Designing a minibinder for a rubrerythrin family protein

The target is a rubrerythrin family protein from Bacillota.

Target sequence: MYYNNKYLNGEAGKSIGCGTLQSDIHLLNDFQNVTKNEIQSYSFYQKLSELTMNNKFKRILLNIQKDEVKHIHWANMILVKLGENKPNVPMEEIPKDFETGIKKAIHDKLETILYYRAIANRATNLNIFIYFMHMAHEEHRHKSCLEYMLYELKTNI

Starting binder sequence: MSVEDFDELFDVDFEEMLEDVDSTDDLRALFSEQQDEVDEKDDAIARRIVEHGVDEETAIAVEDRFEAFPQEQFDAFQEKNDKVYDAQMARQ

Backbone model:
């Protein structure tokens, strides 16, 4: 089920565009960092999915990647509302092998969960707060899925 | 384990929970508490799968229900936030 992003567009814009988004301009650098990190994460999960022949693992990783697209869209819409351009994002990281990639992914998800909750806690706009708390939840779910995959990989299930 | 062994994790009535909320501060605090509970549900699901094992069909079914629940929560809180905000603007 795909998430409807109406709260950042048009008719939900009164929740974002009622002047309350400008109260969070102090988070601009964080919104840019989120966009950058989510774009890099998209590329990472694409590459990681190509490192396994297990179709179940591949499906799970591509579903995580689909959520990354939602996160990119949400963060970019915030930047557009603030009059900013999408950040320039260098392509950096290719996992050495599948297990190493999964372990890195778990670590990165934990850092991202903490970061998104910190952004939410500093937001004065309630919709920004709710949005980043929701993204942190999705990141937590991703971490749980990756931990399950690592368990299966190490126990040859 | 079967899907039914996870059912209690999703038994939340958001309409009742939000009925008497009338300020953005209270709504923020309540949402934060609920997200902590949802995160705990994620951990419980993963732990049960690891400890007890489930077949792939059961894991997919639980995942599908789990994906719908956070979206329902998000939608309910956003709708309530819009109502509280509109009421504040009407008073000016």
């Amino acid at each position: 089920m795909y998430y409807n992003n109406k709260y950042l567009n048009g008719e939900a814009g009164k929740s974002i565009g009622c002047g309350t988004l400008q109260s969070d301009i102090h988070l601009l650098n964080d919104f840019q960092n989120v966009t950058k990190n989510e774009i890099q994460s998209y590329s990472f999960y694409q590459k990681l999915s190509e490192l396994t022949m297990n179709n179940k693992f591949k499906r799970i990783l591509l579903n995580i990647q689909k959520d990354e697209v939602k996160h990119i869209h949400w963060a970019n819409m915030i930047l557009v509302k603030l009059g900013e351009n999408k950040p320039n994002v260098p392509m950096e990281e290719i996992p050495k092998d599948f297990e190493t990639g999964i372990k890195k992914a778990i670590h990165d998800k934990l850092e991202t969960i903490l970061y998104y909750r910190a952004i939410a806690n500093r937001a004065t706009n309630l919709n920004i707060f709710i949005y980043f708390m929701h993204m942190a939840h999705e990141e937590h779910r991703h971490k749980s899925c990756l931990e399950y995959m690592l368990y299966e990989l190490k126990t040859n299930i | 384990m079967s899907v039914e062994d996870f059912d209690e994790l999703f038994d939340v009535d958001f309409e009742e929970m939000l009925e008497d909320v009338d300020s953005t501060d209270d709504l923020r605090a309540l949402f934060s508490e609920q997200q902590d509970e949802v995160d705990e549900k994620d951990d419980a699901i993963a732990r049960r799968i690891v400890e007890h094992g489930v077949d792939e069909e059961t894991a997919i079914a639980v995942e599908d229900r789990f994906e719908a629940f956070p979206q329902e929560q998000f939608d309910a809180f956003q709708e309530k936030n819009d109502k509280v905000y509109d009421a504040q603007m009407a008073r000016q």

Every structure and binding outcome here comes from computation, and none has been measured.

The first mutant carries Q35E, in the binder's third helix, where Q35 rests against the target's M133 and hydrogen bonds to its backbone. Does this mutation sacrifice binding strength? Yes, predicted strength falls sharply, and the binder can no longer be placed reliably on the target. Glutamate cannot donate a hydrogen bond as glutamine can, and partly burying its charge against methionine is probably costly. The starting design stays.

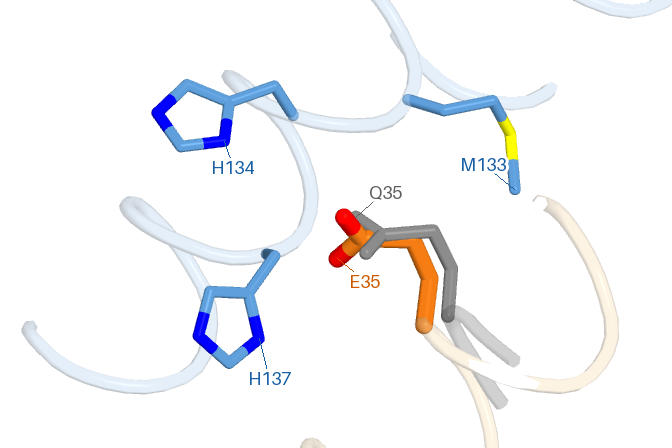
Q35E near target M133, H134 and H137, with the old side chain gray, the new one orange and target residues blue. In every panel, a dashed line is a polar contact in that particular model; the text goes by what most predictions agree on, which may be fewer bonds.

Binder R28, in helix 3, hydrogen bonds to the backbone of target A123 and lies against L126 and F129. Binder F77, in helix 4, only grazes target I130. What is the impact of R28E with F77L? Predicted binding strength decreases greatly, and no dependable pose emerges. Losing the arginine's contacts is a plausible cause, but the two mutations cannot be judged separately. Both are dropped.

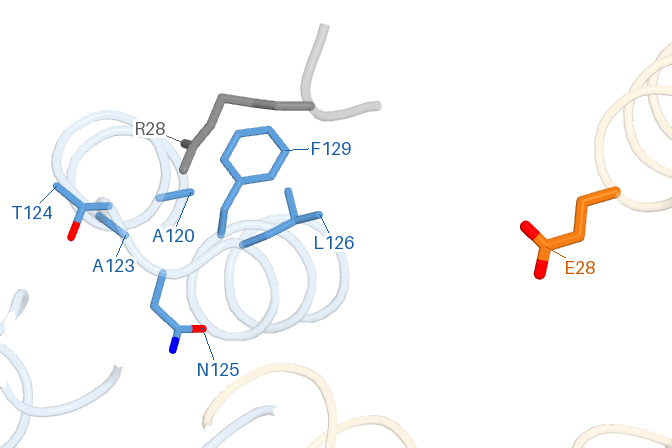
R28E, laid onto the earlier pose, near target A120, A123, L126 and F129.

In helix 4, binder P70 sits against target H137. Is binding worse or better with P70L? Neither, according to the prediction, so proline stays. Leucine still meets H137. Elsewhere, binder E63 gains a salt bridge to target R141 while binder Q35 loses its hydrogen bond. Simply replacing proline with a better helix former seems to offer little.

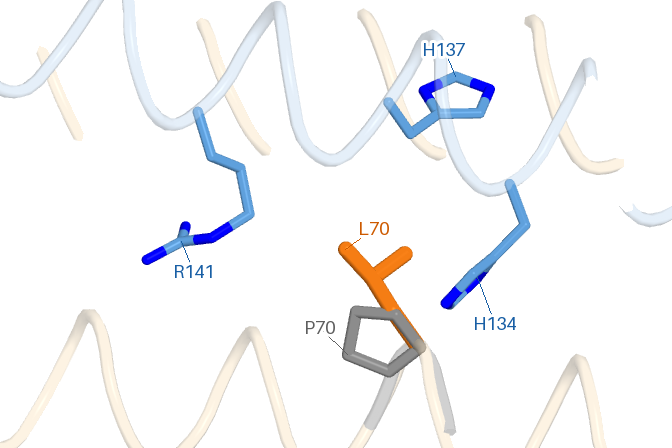
P70L beside target H134, H137 and R141.

Binder D39, in helix 3, forms a salt bridge with target R117 and hydrogen bonds with H137 and H140, while binder Q71, in helix 4, touches target Y3. Can D39S with Q71N be regarded as beneficial? No, the pair is predicted to be inconsequential and is not kept. Serine gives up the salt bridge and only brushes the histidines, but N71 hydrogen bonds to target K70 and H134. The gains may offset the losses.

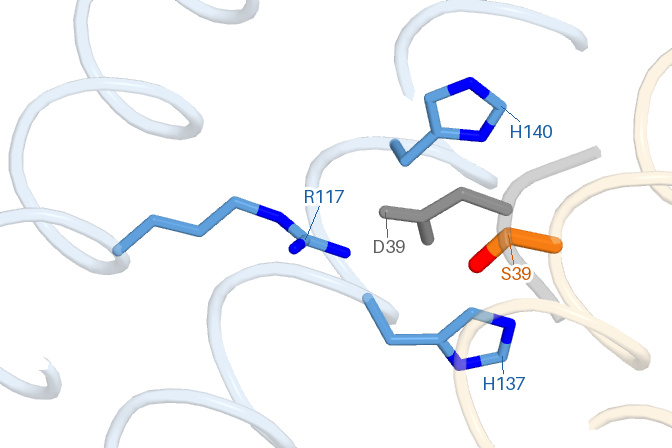
D39S near target R117, H137 and H140.

On helix 4, binder E67 makes faint contact with target M1 and R141, and binder N81 touches target L126 and hydrogen bonds to N127. How do E67Q and N81D change affinity? They are expected to leave it about unchanged, and neither is retained. Q67 hydrogen bonds to target D67 and leans on K70, whereas D81 loses the bond to target N127, possibly an even trade.

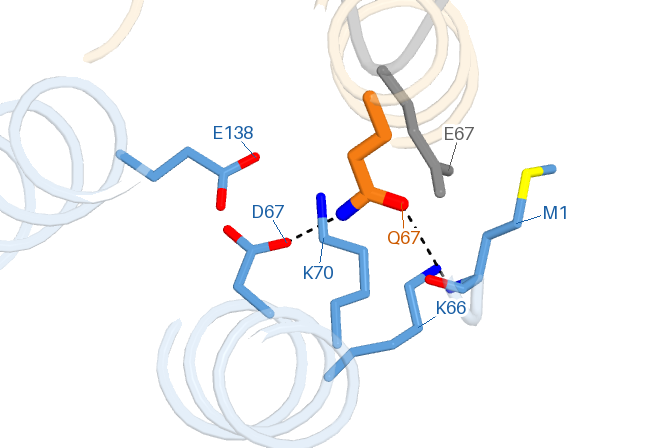
E67Q near target K66, D67, K70 and E138, with the old binder laid onto the new pose.

Also on helix 4, binder E56 rests against target K56. Does E56D, paired with E67K at the lightly engaged position just tried, weaken or strengthen binding? It strengthens predicted binding, making this the best design so far. Neither new side chain holds a steady target contact, but binder V50 now meets target C145, and binder V54 meets target R59 and I60. Reducing the helix's negative charge may help the binder settle differently, though the contacts give no direct explanation.

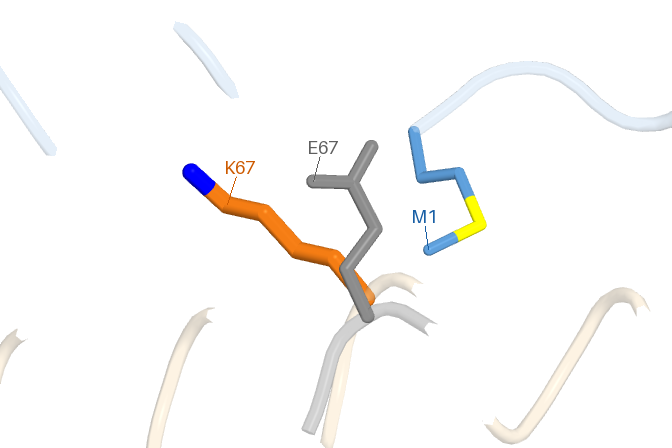
E67K and target M1, with the old binder laid onto the new pose.

With those two mutations in place, binder F74 in helix 4 nestles among target Y7, N127, I130 and Y131, and binder E51 in helix 3 skims target K56 and E152. Do E51I and F74W sacrifice binding strength? Yes, the predicted loss is large, and both are discarded. I51 reaches target Y148 and W74 keeps most of the old ring's neighbors, but binder I49, V50 and V54 lose contacts. The bulkier ring or the lost charge might disturb how the helices sit.

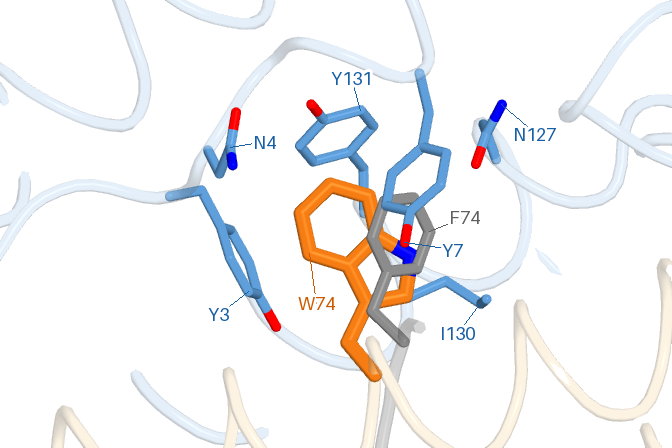
F74W among target Y3, Y7, N127, I130 and Y131.

Next along helix 4, binder D75 hydrogen bonds to target Y7. What impact does D75E have? Predicted binding strength probably decreases, so aspartate stays. Glutamate only grazes target K6 and Y7, and binder D43 loses a hydrogen bond to target S144. Since the charge is the same, the extra length may be what spoils the geometry.

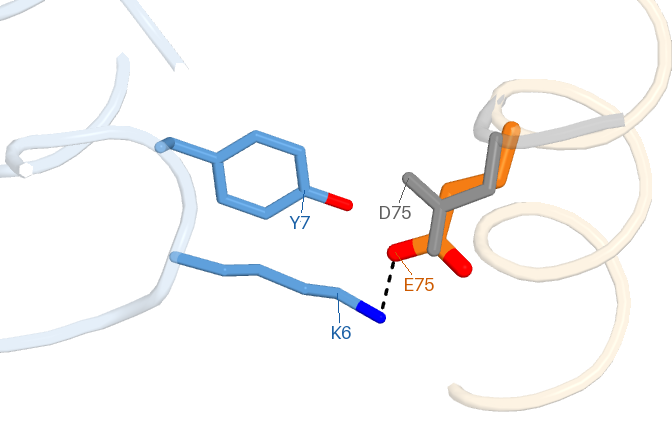
D75E near target K6 and Y7, with the old binder laid onto the new pose.

In the best design so far, binder P70 lies against target H134. Is binding worse or better with P70G? Much better in the prediction, and the mutation is carried forward. Glycine itself hardly meets target H134 and H137, but the pose shifts. Binder T24 regains contact with target L126, binder Q35 recovers its bond to the backbone of target M133, and binder D42 settles against target H140, while some contacts with target S144 and C145 disappear. Leucine made no difference here in the starting design, so the benefit likely comes from the room or flexibility glycine provides.

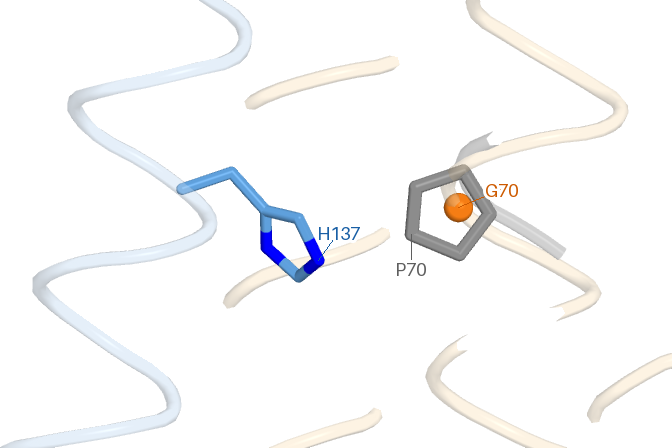
P70G beside target H137, with the old binder laid onto the new pose.

The binder's I60, in helix 4, leans on target R59. Can I60L be regarded as beneficial? No, it is inconsequential for modelled binding and is left behind. Leucine touches the same arginine, whose carbon stem apparently accepts either hydrophobic shape.

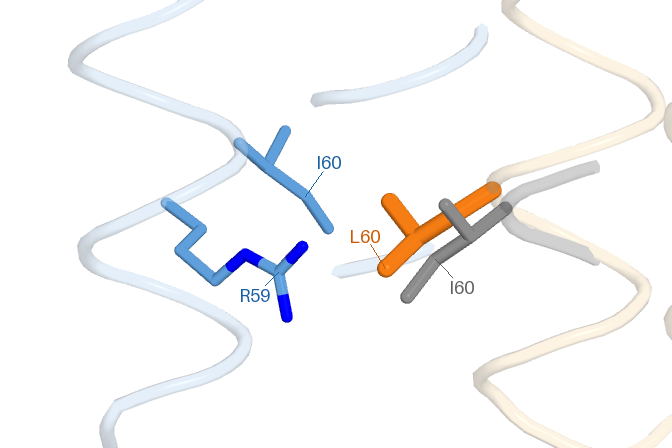
Binder mutation I60L beside the target's R59 and I60.

Binder Q35 still contacts target M133 and bonds to its backbone, while binder Q71 now just brushes target K70 and H134. How do Q35V and Q71N change affinity? They raise predicted affinity, and this mutant becomes the best design so far. Valine sits against M133 without a hydrogen bond, N71 remains lightly engaged, and binder D43 and Q78 gain hydrogen bonds to target H140 and Y131, respectively. Neither mutation can take sole credit. Still, the bond at position 35 looks dispensable, which suggests that charge was the trouble with Q35E.

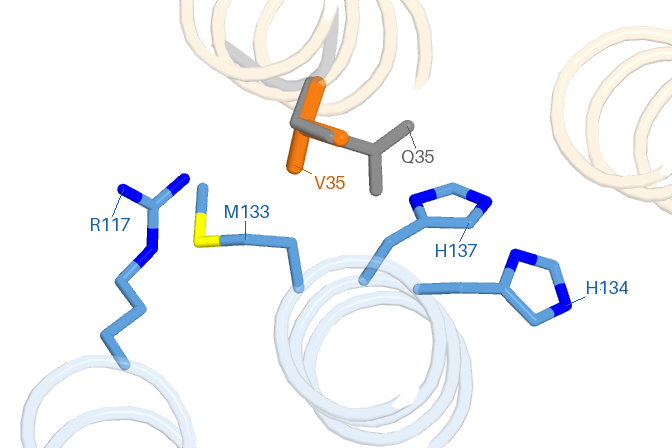
Q35V near target R117, M133, H134 and H137.

Late in helix 4, binder Y85 touches C18 in a target loop. Does Y85D weaken or strengthen binding? Neither, as computed binding holds steady, and tyrosine is retained. Aspartate finds no lasting partner on the target, so the loop contact probably contributes little.

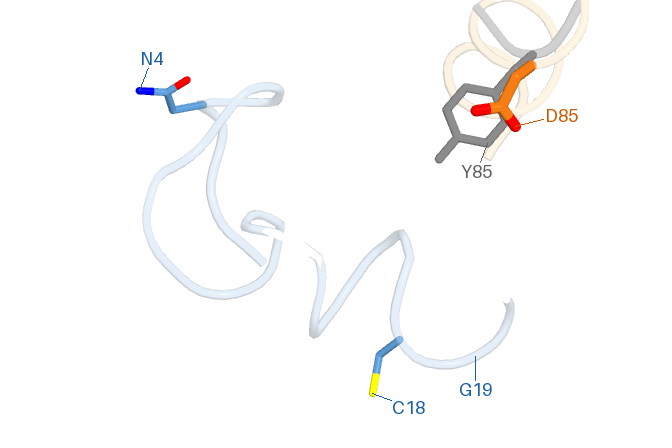
Y85D near target N4, C18 and G19.

Binder D42, in helix 3, lies against target H140 and R141, hydrogen bonding to S144 and the backbone of R141. Binder E63, in helix 4, scarcely reaches target C145. Do D42E and E63M sacrifice binding strength? No, predicted strength is preserved, though without a gain the pair is not adopted. E42 loses the hydrogen bonds, while M63 tucks against target I60, C145 and Y148. New hydrophobic packing may compensate for the lost polar contacts.

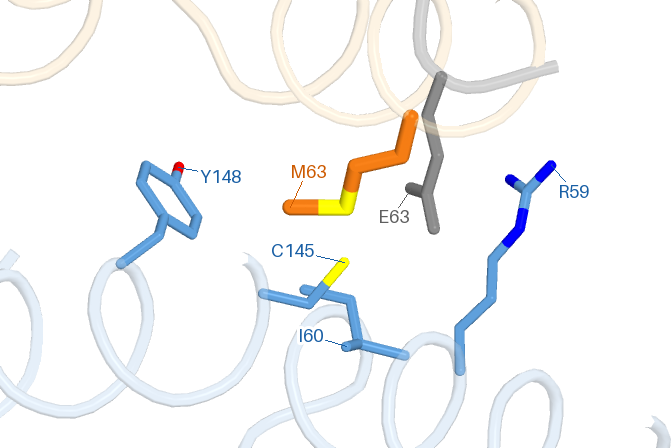
E63M among target R59, I60, C145 and Y148.

In helix 3, binder L27 rests on target L126. What is the impact of L27I? Predicted binding strength is essentially unaffected, and leucine stays. Isoleucine keeps the same contact, suggesting that this nonpolar spot is indifferent to where the side chain branches.

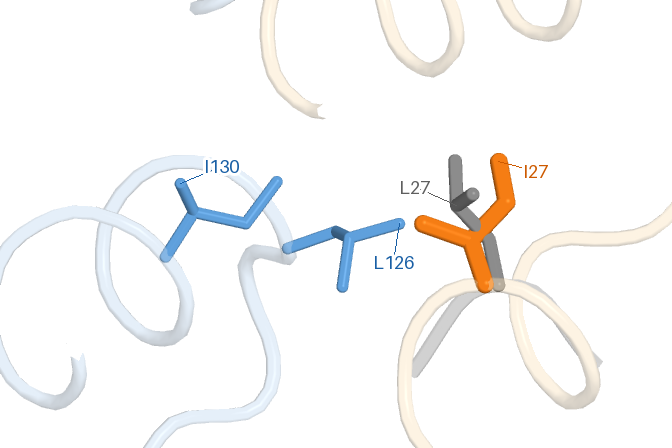
L27I beside target L126 and I130.

Back in helix 4, binder I60 still lies along target R59. Is binding worse or better with I60Y? Neither, as the prediction is about unchanged, so isoleucine remains. Tyrosine meets R59 just as isoleucine and leucine do, implying a position with room to spare and little reward for filling it.

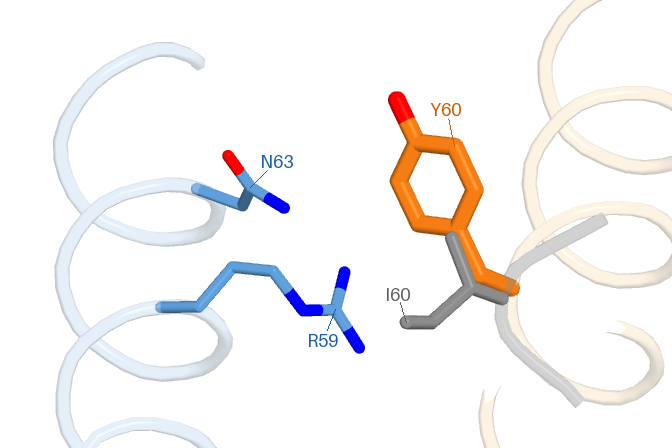
Binder mutation I60Y near target R59 and N63.

The best design overall carries Q35V, E56D, E67K, P70G and Q71N, and it is predicted to bind far better than the starting design, with a confidently modelled interface.

Final binder sequence: MSVEDFDELFDVDFEEMLEDVDSTDDLRALFSEQVDEVDEKDDAIARRIVEHGVDDETAIAVEDRFKAFGNEQFDAFQEKNDKVYDAQMARQ

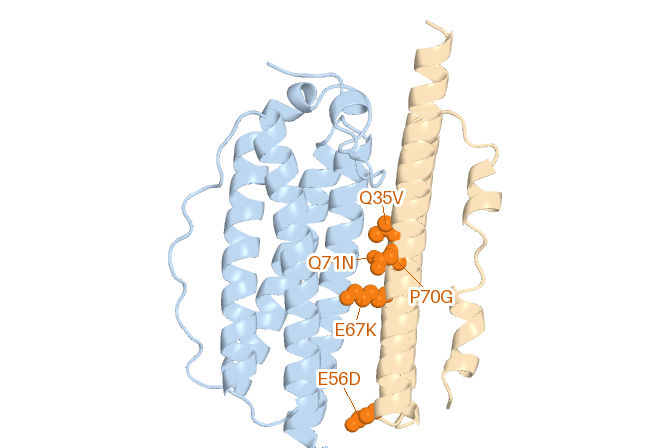
The final complex, with the target pale blue, the binder pale orange and side chains that differ from the start as orange spheres.

For this target, the predictions favor two binder helices covering a nonpolar patch and the polar stretch beside it. Binder L27, F31, V35 and F74 supply hydrophobic side chains for target L126, F129, I130, Y131 and M133, while binder R28 hydrogen bonds to the backbone of target A120 and A123. The binder's short acidic residues D36, D39, D42 and D43 engage target R117, H137, H140, R141 and S144, although D39 and D42 can each be replaced within a pair of mutations at no net predicted cost. Farther along, binder I49 and V50 cover target Y148 and Y151.

On helix 4, the predictions favor glycine at position 70, the clearest gain from a single mutation. They also favor N71 together with V35, and D56 together with K67. In the final model, that last pair forms salt bridges with target K56 and D67, respectively. Binder positions 27, 60 and 85 tolerate the substitutions tried. The changes to avoid are a negative charge at position 35, R28E with F77L, E51I with F74W, and probably a longer acid at position 75.